Nanobody variants against YtxJ

The nanobody covers a mostly helical surface of YtxJ, a bacillithiol system redox-active protein from Bacteroidota. Leucine and isoleucine side chains lie here among polar and charged ones, with loops at the margins. All structures and binding effects below come from computation, and none has been measured.

Target sequence: MDWNYINQLSELEAAIKLSEDKPVLLFKHSTRCSISTGALSRLERKWETETGKKVTPYFLDLIRYRQLSDAIAIQTGVQHESPQLIVLHKGKVLYSASHNGIVYDEIIESLHAA

Starting nanobody: ELQLVESGGGLVQAGGSLTVSCAASGDISKVFKMGWSRQAPGKERELVAEIYYDGLTNYADTVKGRFTISRDNAKNTLYLQMNSLKPEDTAMYYCAAIQLFLFSSDADHWGQGTQVTVSG

Backbone model:
């Protein structure tokens, strides 16, 4: 996977605006949490090149950038959890899941329903 | 509805300083982004400075190093400190806010503006 990193609010704003055209995936990760590392590993193992053509993946390190998490919750209406994955397209949340509920096949299904 | 009222504009000589203020009718601590734009006669409105709710700032190249945006969340007020003013800075200055940008790319709220005139 080729992650795009979001480290500040202006980058989050830009990523969400791009979701008007192509779905974006926001992955909120905590490096201090084994559940986050496990979710990341499962996602990366299943990720295919064709998936990156259908959705743009963004990585957020919640340990360093907690203000980003607050902004995401306010903008999307999805309550913050860690790890958390949110798929956005055309101003809508197509998918949200947290912890061990993050499942690659469900993410792919959400993109087809778009 | 968030209402914005600018004040503090006036006439100032080139090289001088001026602070303009923007009073908000409600809590600005979680407003995603606030900013100042300006419009000179016969020109398009242009972004001058903006501040995100976490304190991140961005400035137009024409004002970097001379202007400083800040906010006081306790007073629900946004400020623009303008130093080393030039005649080219003469414009109507507007305060703007974006609360939820997921649904709109434009500012949600605008003030009526305050005139800044730089002579000399």
């Amino acid at each position: 996977m080729d992650w795009n990193y979001i480290n500040q609010l202006s980058e989050l704003e830009a990523a969400i605006k791009l979701s008007e055209d192509k779905p974006v995936l926001l992955f909120k990760h905590s490096t201090r949490c084994s559940i986050s590392t496990g979710a990341l590993s499962r996602l990366e193992r299943k990720w295919e090149t064709e998936t990156g053509k259908k959705v743009t993946p963004y990585f957020l390190d919640l340990i360093r950038y907690r203000q980003l998490s607050d902004a995401i919750a306010i903008q999307t209406g999805v309550q913050h959890e860690s790890p958390q994955l949110i798929v956005l397209h055309k101003g809508k949340v197509l998918y949200s899941a947290s912890h061990n509920g993050i499942v690659y096949d469900e993410i792919i299904e959400s993109l087809h329903a778009a | 509805e968030l209402q914005l009222v600018e004040s503090g504009g006036g006439l100032v000589q080139a090289g001088g300083s001026l602070t303009v203020s923007c009073a908000a009718s409600g809590d600005i601590s979680k407003v995603f982004k606030m900013g100042w734009s300006r419009q000179a006669p016969g020109k398009e409105r242009e972004l001058v400075a903006e501040i995100y709710y976490d304190g991140l700032t961005n400035y137009a190249d024409t004002v970097k190093g001379r202007f400083t945006i800040s906010r006081d969340n306790a007073k629900n007020t946004l400020y623009l400190q303008m130093n080393s003013l030039k005649p080219e800075d003469t414009a109507m200055y507007y305060c703007a806010a974006i609360q939820l940008f997921l649904f709109s790319s434009d500012a949600d709220h605008w003030g009526q503006g305050t005139q800044v005139t730089v002579s000399g």

Numbering is sequential along each chain rather than by an antibody scheme. At the start, the binder's CDR1 loop meets target Leu9 and Glu13, CDR2 gathers around target Leu9, and CDR3 lies across target Ile16, Ile74 and Gln75. Each step mutates the current lead, the best design so far, and is compared with it.

Step 1. The mutation is leucine 102 to tyrosine in CDR3, where the leucine rests against target Ile16 and Gly91. It is predicted to impair binding and is dropped. The variant has no reliable placement, so it is only an inference that the larger phenol ring fits poorly here.

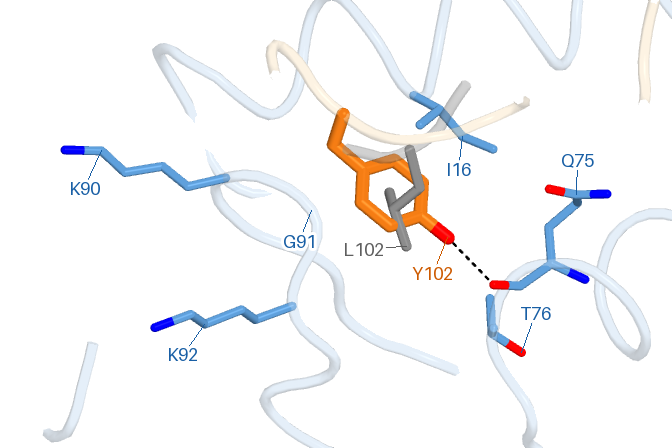
Leucine 102 (gray) to tyrosine (orange), with target residues including Ile16, Thr76 and Gly91 in blue. In every panel, a dashed line is a polar contact in that particular model; the text counts only contacts that most of the models share.

Step 2. Phenylalanine 101 to arginine replaces a CDR3 ring that touches target Glu13, Ile16 and Gln75, while its backbone hydrogen-bonds to Gln75. This is predicted to diminish binding, and the starting design stands. The new contacts are uncertain, but a charged group may be a poor cover for Ile16, even with a glutamate nearby.

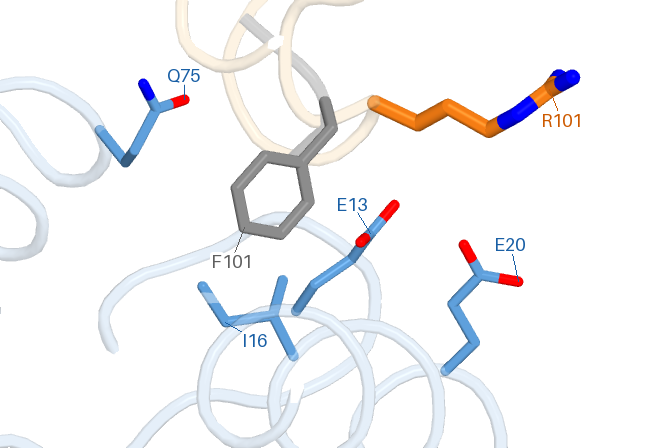
Phenylalanine 101 to arginine, with target Glu13, Ile16, Glu20 and Gln75.

Step 3. Phenylalanine 101 to valine takes the same ring off target Glu13, Ile16 and Gln75. The mutation is predicted to improve binding, and the variant becomes the current lead. Val101 keeps the backbone bond to Gln75 and sits against target Glu13, Ile16 and Lys17. Binder Lys30 gains a salt bridge to target Asp70 and contact with Ile74, while binder Phe32 reaches Gln75. A compact hydrophobic side chain may let the nanobody settle closer.

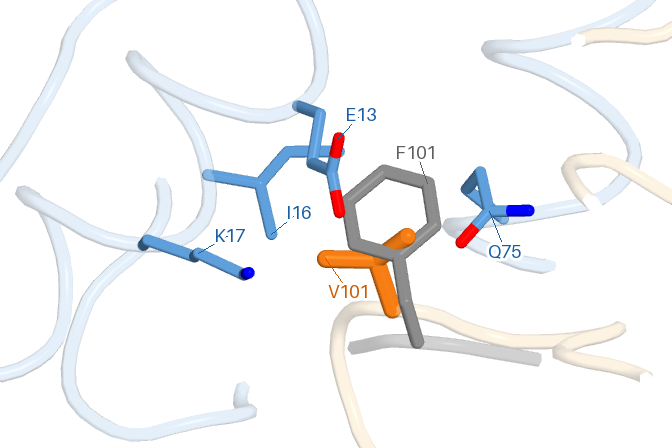
Phenylalanine 101 to valine, with target Glu13, Ile16, Lys17 and Gln75.

Step 4. Phenylalanine 103 to glycine removes a CDR3 side chain that leans on target Gly91. It is predicted to impair binding sharply and is set aside. No dependable complex emerges; lost contact or a more flexible loop could be responsible.

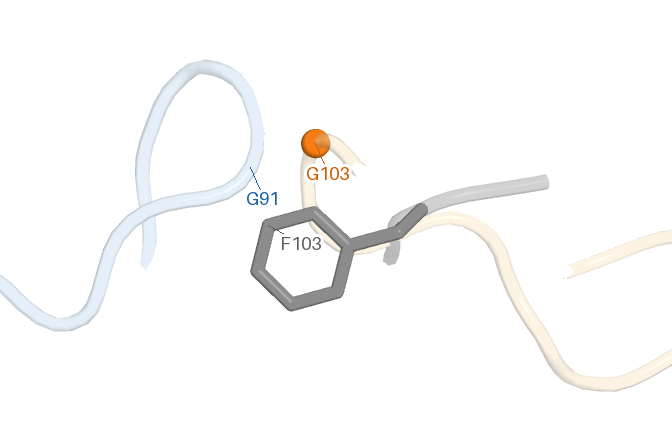
Phenylalanine 103 to glycine, overlaid on the earlier pose beside target Gly91.

Step 5. In CDR2, tyrosine 52 to arginine changes a residue that covers target Leu9, Ser10 and Glu13 and hydrogen-bonds to that glutamate. Tyr52 stays, as the mutation is predicted to diminish binding greatly. The variant's position is unresolved. Arginine could in principle pair with Glu13, but probably cannot replace the ring's broad, rigid face.

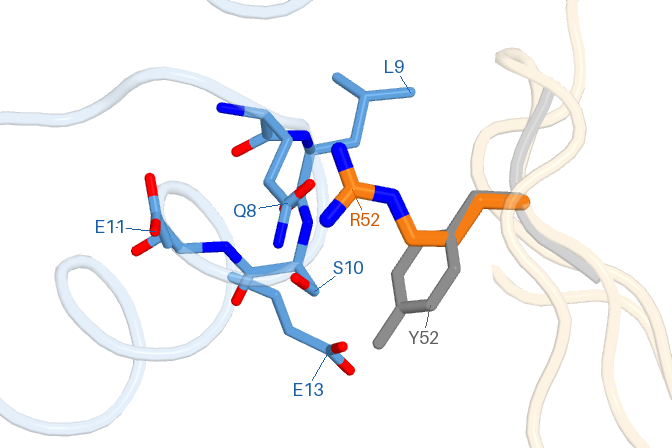
Tyrosine 52 to arginine, overlaid on the earlier pose near target Leu9, Ser10 and Glu13.

Step 6. Leucine 56 to arginine alters the CDR2 contact with target Gln8. The change is predicted to impair binding severely and is not kept. No trustworthy pose results, and the leucine's modest contact does not explain so large an effect.

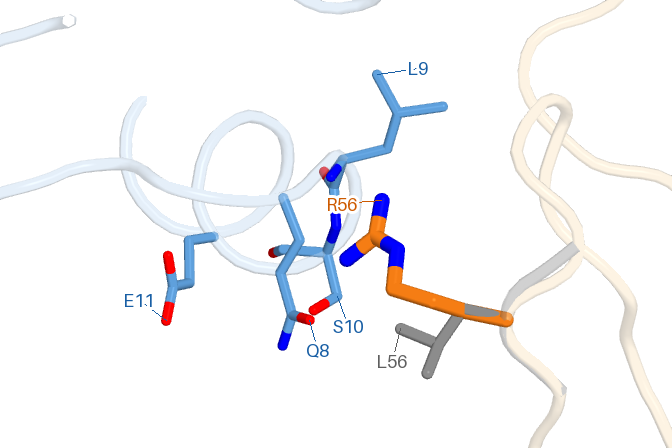
Leucine 56 to arginine, superimposed on the earlier pose with target Gln8, Leu9, Ser10 and Glu11.

Step 7. Valine 101 to isoleucine adds a carbon to the side chain facing target Glu13, Ile16 and Lys17. Predicted binding is essentially unchanged, so the current lead keeps valine. Ile101 retains Glu13, Ile16 and the backbone bond to target Gln75 but loses Lys17, and binder Phe32 leaves Gln75. Either branched hydrophobic residue seems to suit the site.

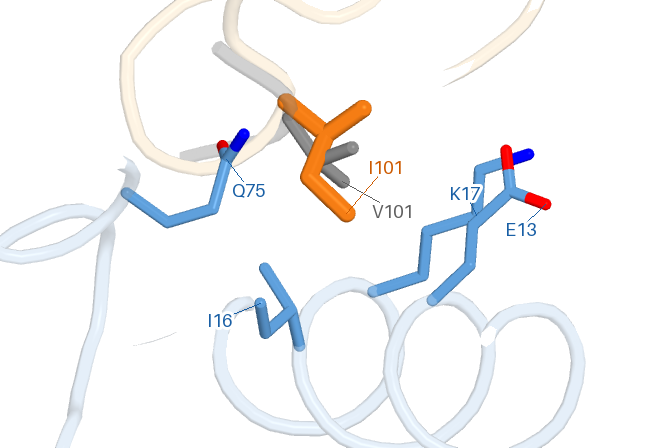
Valine 101 to isoleucine, with target Glu13, Ile16, Lys17 and Gln75.

Step 8. Lysine 33 to glutamate reverses a CDR1 charge that forms a salt bridge with target Glu13 but also lies near the positive target Lys17. The reversal is predicted to diminish binding strongly and is discarded. Although the variant cannot be placed with confidence, pairing with Glu13 appears to matter more than relieving repulsion from Lys17.

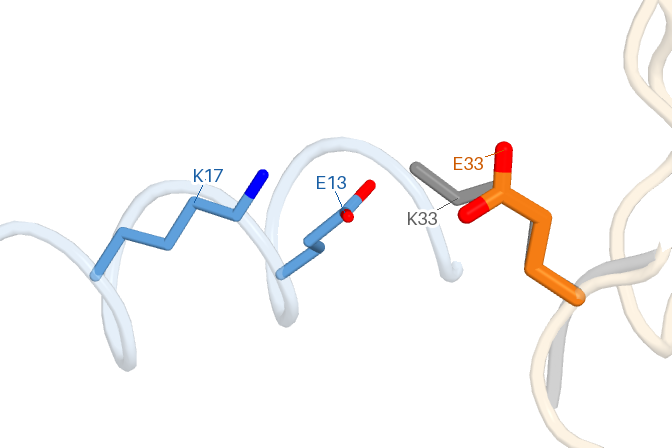
Lysine 33 to glutamate, overlaid on the earlier pose with target Glu13 and Lys17.

Step 9. Aspartate 54 to tryptophan enlarges a CDR2 residue that touches target Leu9 and hydrogen-bonds to its backbone. This mutation is predicted to impair binding greatly, and Asp54 remains. The new geometry is uncertain, but the bulky indole cannot accept a hydrogen bond as a carboxylate does, which may account for the loss.

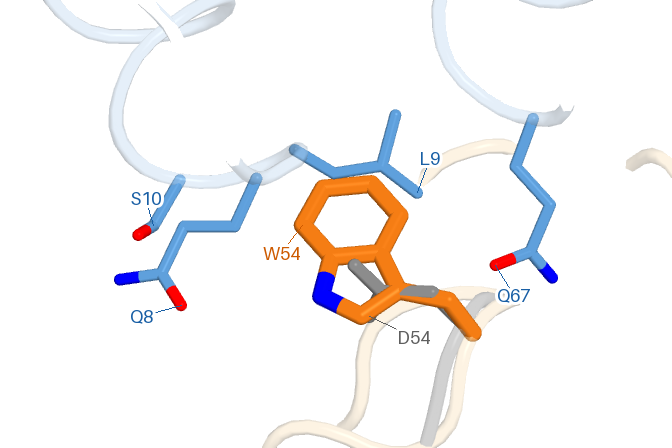
Aspartate 54 to tryptophan, superimposed on the earlier pose near target Gln8, Leu9, Ser10 and Gln67.

Step 10. Glutamine 99 to asparagine shortens a CDR3 residue whose backbone hydrogen-bonds to target Gln75. It is predicted to diminish binding steeply and is dropped. The variant lacks a reliable pose, and a bond made through the backbone does not explain this sensitivity to the side chain.

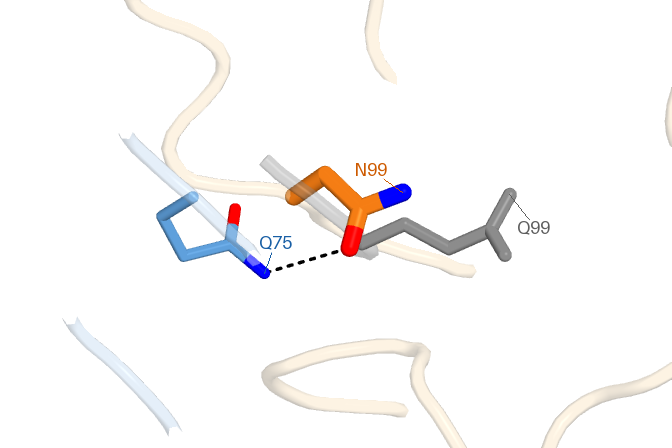
Glutamine 99 to asparagine, beside target Gln75.

Step 11. Valine 101 to tryptophan puts a double ring where valine meets target Glu13, Ile16 and Lys17. The current lead is retained, since the mutation is predicted to impair binding severely. No convincing arrangement is found. Together with valine's advantage over phenylalanine, this suggests that room is limited.

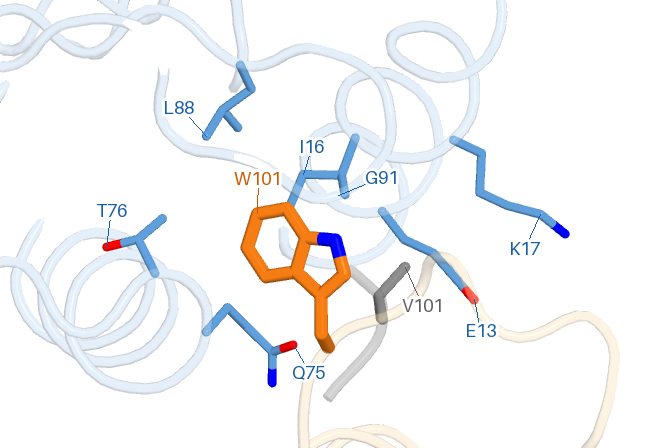
Valine 101 to tryptophan, with target residues including Glu13, Ile16, Lys17 and Gln75.

Step 12. Aspartate 54 to threonine puts a small hydroxyl-bearing residue in place of the one bonded to the backbone of target Leu9. The exchange is predicted to diminish binding greatly and is not carried forward. Its contacts cannot be assigned, but being small and polar is apparently not enough.

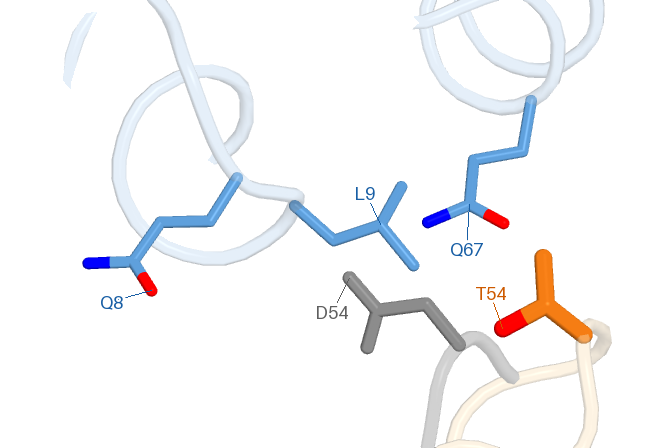
Aspartate 54 to threonine, with target Gln8, Leu9 and Gln67.

Step 13. Aspartate 54 to asparagine keeps the shape of the residue against target Leu9 while removing its charge. This is predicted to impair binding sharply, so aspartate stays. The pose is again unsettled. All three replacements point to a need for the carboxylate, a strong acceptor for a backbone NH.

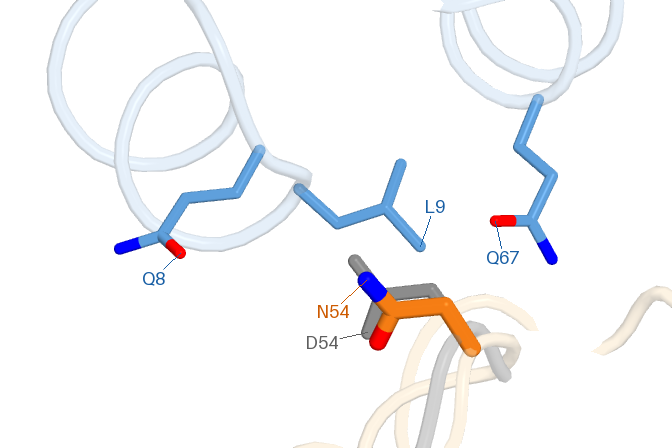
Aspartate 54 to asparagine, overlaid on the earlier pose with target Gln8, Leu9 and Gln67.

Step 14. Tyrosine 53 to alanine trims a CDR2 residue that contacts target Leu9, Gln67 and Ala71 and hydrogen-bonds to the backbones of Gln67 and Ala71. The mutation is predicted to boost binding and joins the current lead. Ala53 bonds to Gln67 through its own backbone, while binder Lys30 loses its salt bridge to target Asp70. These contacts do not explain the gain; perhaps the ring crowds the helix.

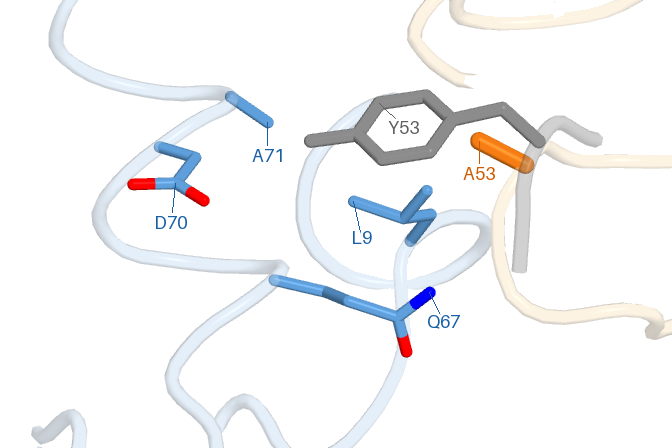
Tyrosine 53 to alanine, with target Leu9, Gln67, Asp70 and Ala71.

Step 15. Leucine 100 to glycine removes the CDR3 side chain lying over target Ile74 and Gln75. It is predicted to diminish binding and is set aside. Gly100 only grazes Gln75, and binder Val101 loses target Lys17, although binder Leu102 gains target Thr76. That gain probably cannot offset the lost packing.

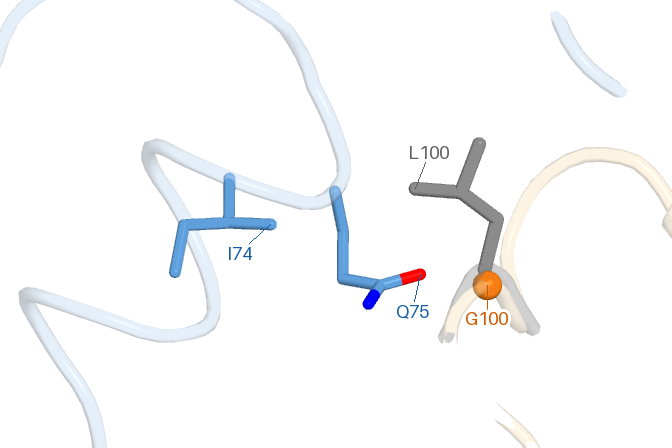
Leucine 100 to glycine, with target Ile74 and Gln75.

Step 16. Valine 101 to asparagine brings a polar amide to the position touching target Glu13, Ile16 and Lys17. The change is predicted to impair binding greatly, and valine is kept. Asn101 merely brushes target Gln75. Binder Phe103 settles against target Glu20 and Gly91, but binder Leu56 and Leu100 lose target Gln8 and Ile74, respectively. The site seems to need nonpolar character as well as modest size.

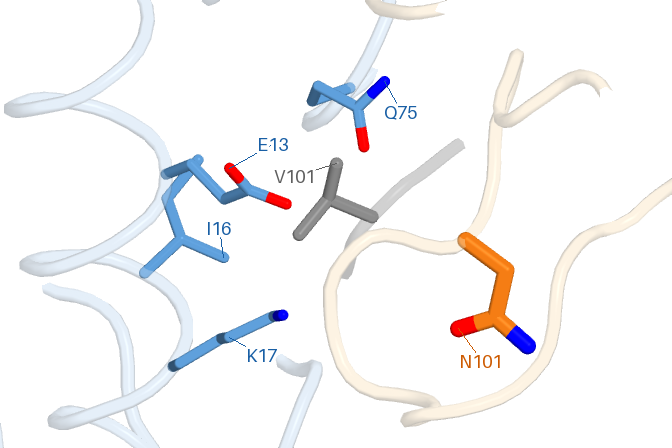
Valine 101 to asparagine, with target Glu13, Ile16, Lys17 and Gln75.

Step 17. Leucine 100 to asparagine makes the residue over target Ile74 and Gln75 polar. Binding is predicted to stay about level, and Leu100 remains in the current lead. Asn100 hydrogen-bonds to the Gln75 backbone and binder Leu102 reaches target Thr76, while binder Leu56 leaves target Gln8 and binder Val101 leaves target Glu13 and Lys17. The new bond, which glycine has no side chain to make, may balance the lost packing.

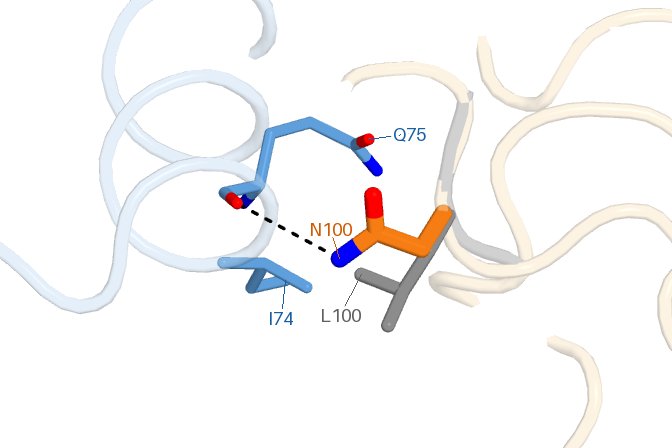
Leucine 100 to asparagine, with target Ile74 and Gln75.

Step 18. Phenylalanine 103 to glycine is now made in the Ala53 background, where the ring only skims target Gln75 and Gly91. Here it is predicted to improve binding and enters the current lead. Gly103 makes faint contact with target Glu20 and Gly91, binder Leu102 gains target Thr76, and binder Leu56 loses target Gln8. The ring seems less engaged than in step 4, so its removal may cost little and let CDR3 adjust.

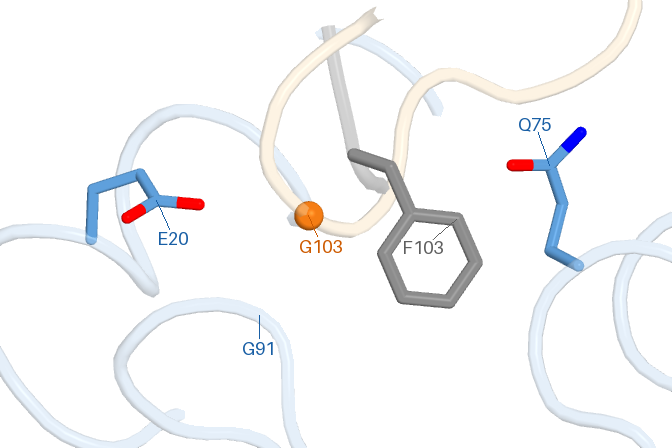
Phenylalanine 103 to glycine, with target Glu20, Gln75 and Gly91.

Step 19. Phenylalanine 32 to glycine removes a CDR1 ring nestled against target Leu9, Glu13 and Ala71. The mutation is predicted to diminish binding severely and is dropped. No credible pose results, plausibly because the ring fills the space between the target's helices.

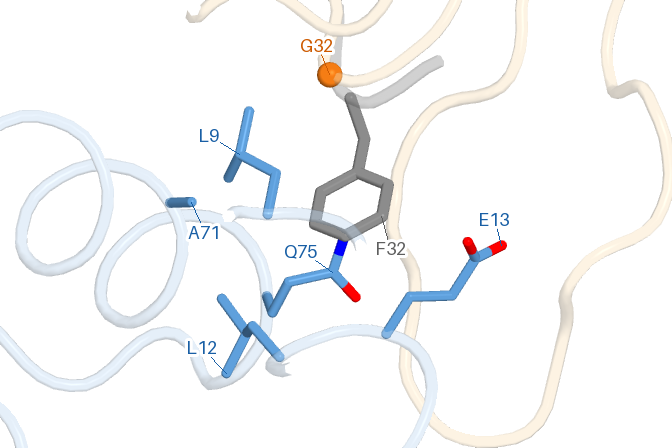
Phenylalanine 32 to glycine, with target Leu9, Leu12, Glu13, Ala71 and Gln75.

The best design of the series carries phenylalanine 101 to valine, tyrosine 53 to alanine and phenylalanine 103 to glycine. It is predicted to bind far better than the start, and its interface is modelled with confidence.

Final nanobody: ELQLVESGGGLVQAGGSLTVSCAASGDISKVFKMGWSRQAPGKERELVAEIYADGLTNYADTVKGRFTISRDNAKNTLYLQMNSLKPEDTAMYYCAAIQLVLGSSDADHWGQGTQVTVSG

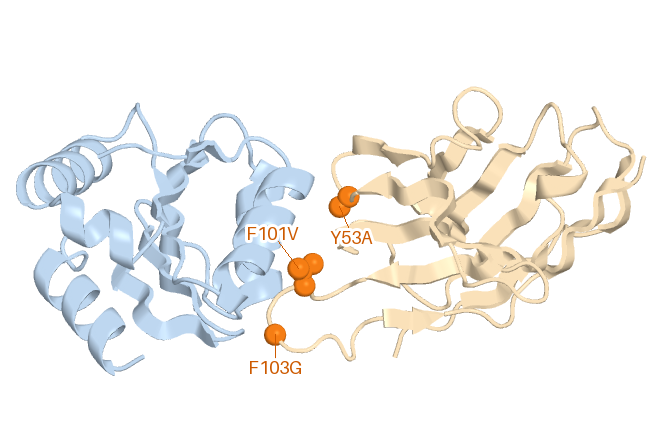
The final complex, with the target pale blue, the binder pale orange and the side chains that differ from the start as orange spheres.

Around target Leu9 and Glu13, the predictions favor a binder with aromatic rings at Phe32 and Tyr52, a positive Lys33 paired with Glu13, and the Asp54 carboxylate at the Leu9 backbone. Along CDR3, they favor backbone hydrogen bonds from binder residues 99, 101 and 102 to target Gln75, with valine or isoleucine at 101 and leucine at 102 covering target Ile16. Binder position 100 accepts either leucine for packing or asparagine for hydrogen bonding. Alanine is preferred to tyrosine at 53, and glycine is favored at 103 only with that alanine present.

The predictions argue against bulky, charged or polar residues at binder position 101, tyrosine at 102, glycine at 32 or 100, a negative charge at 33, loss of the charge at 54, and arginine at 52. Arginine at 56 and asparagine at 99 are also disfavored, for reasons the contacts leave open.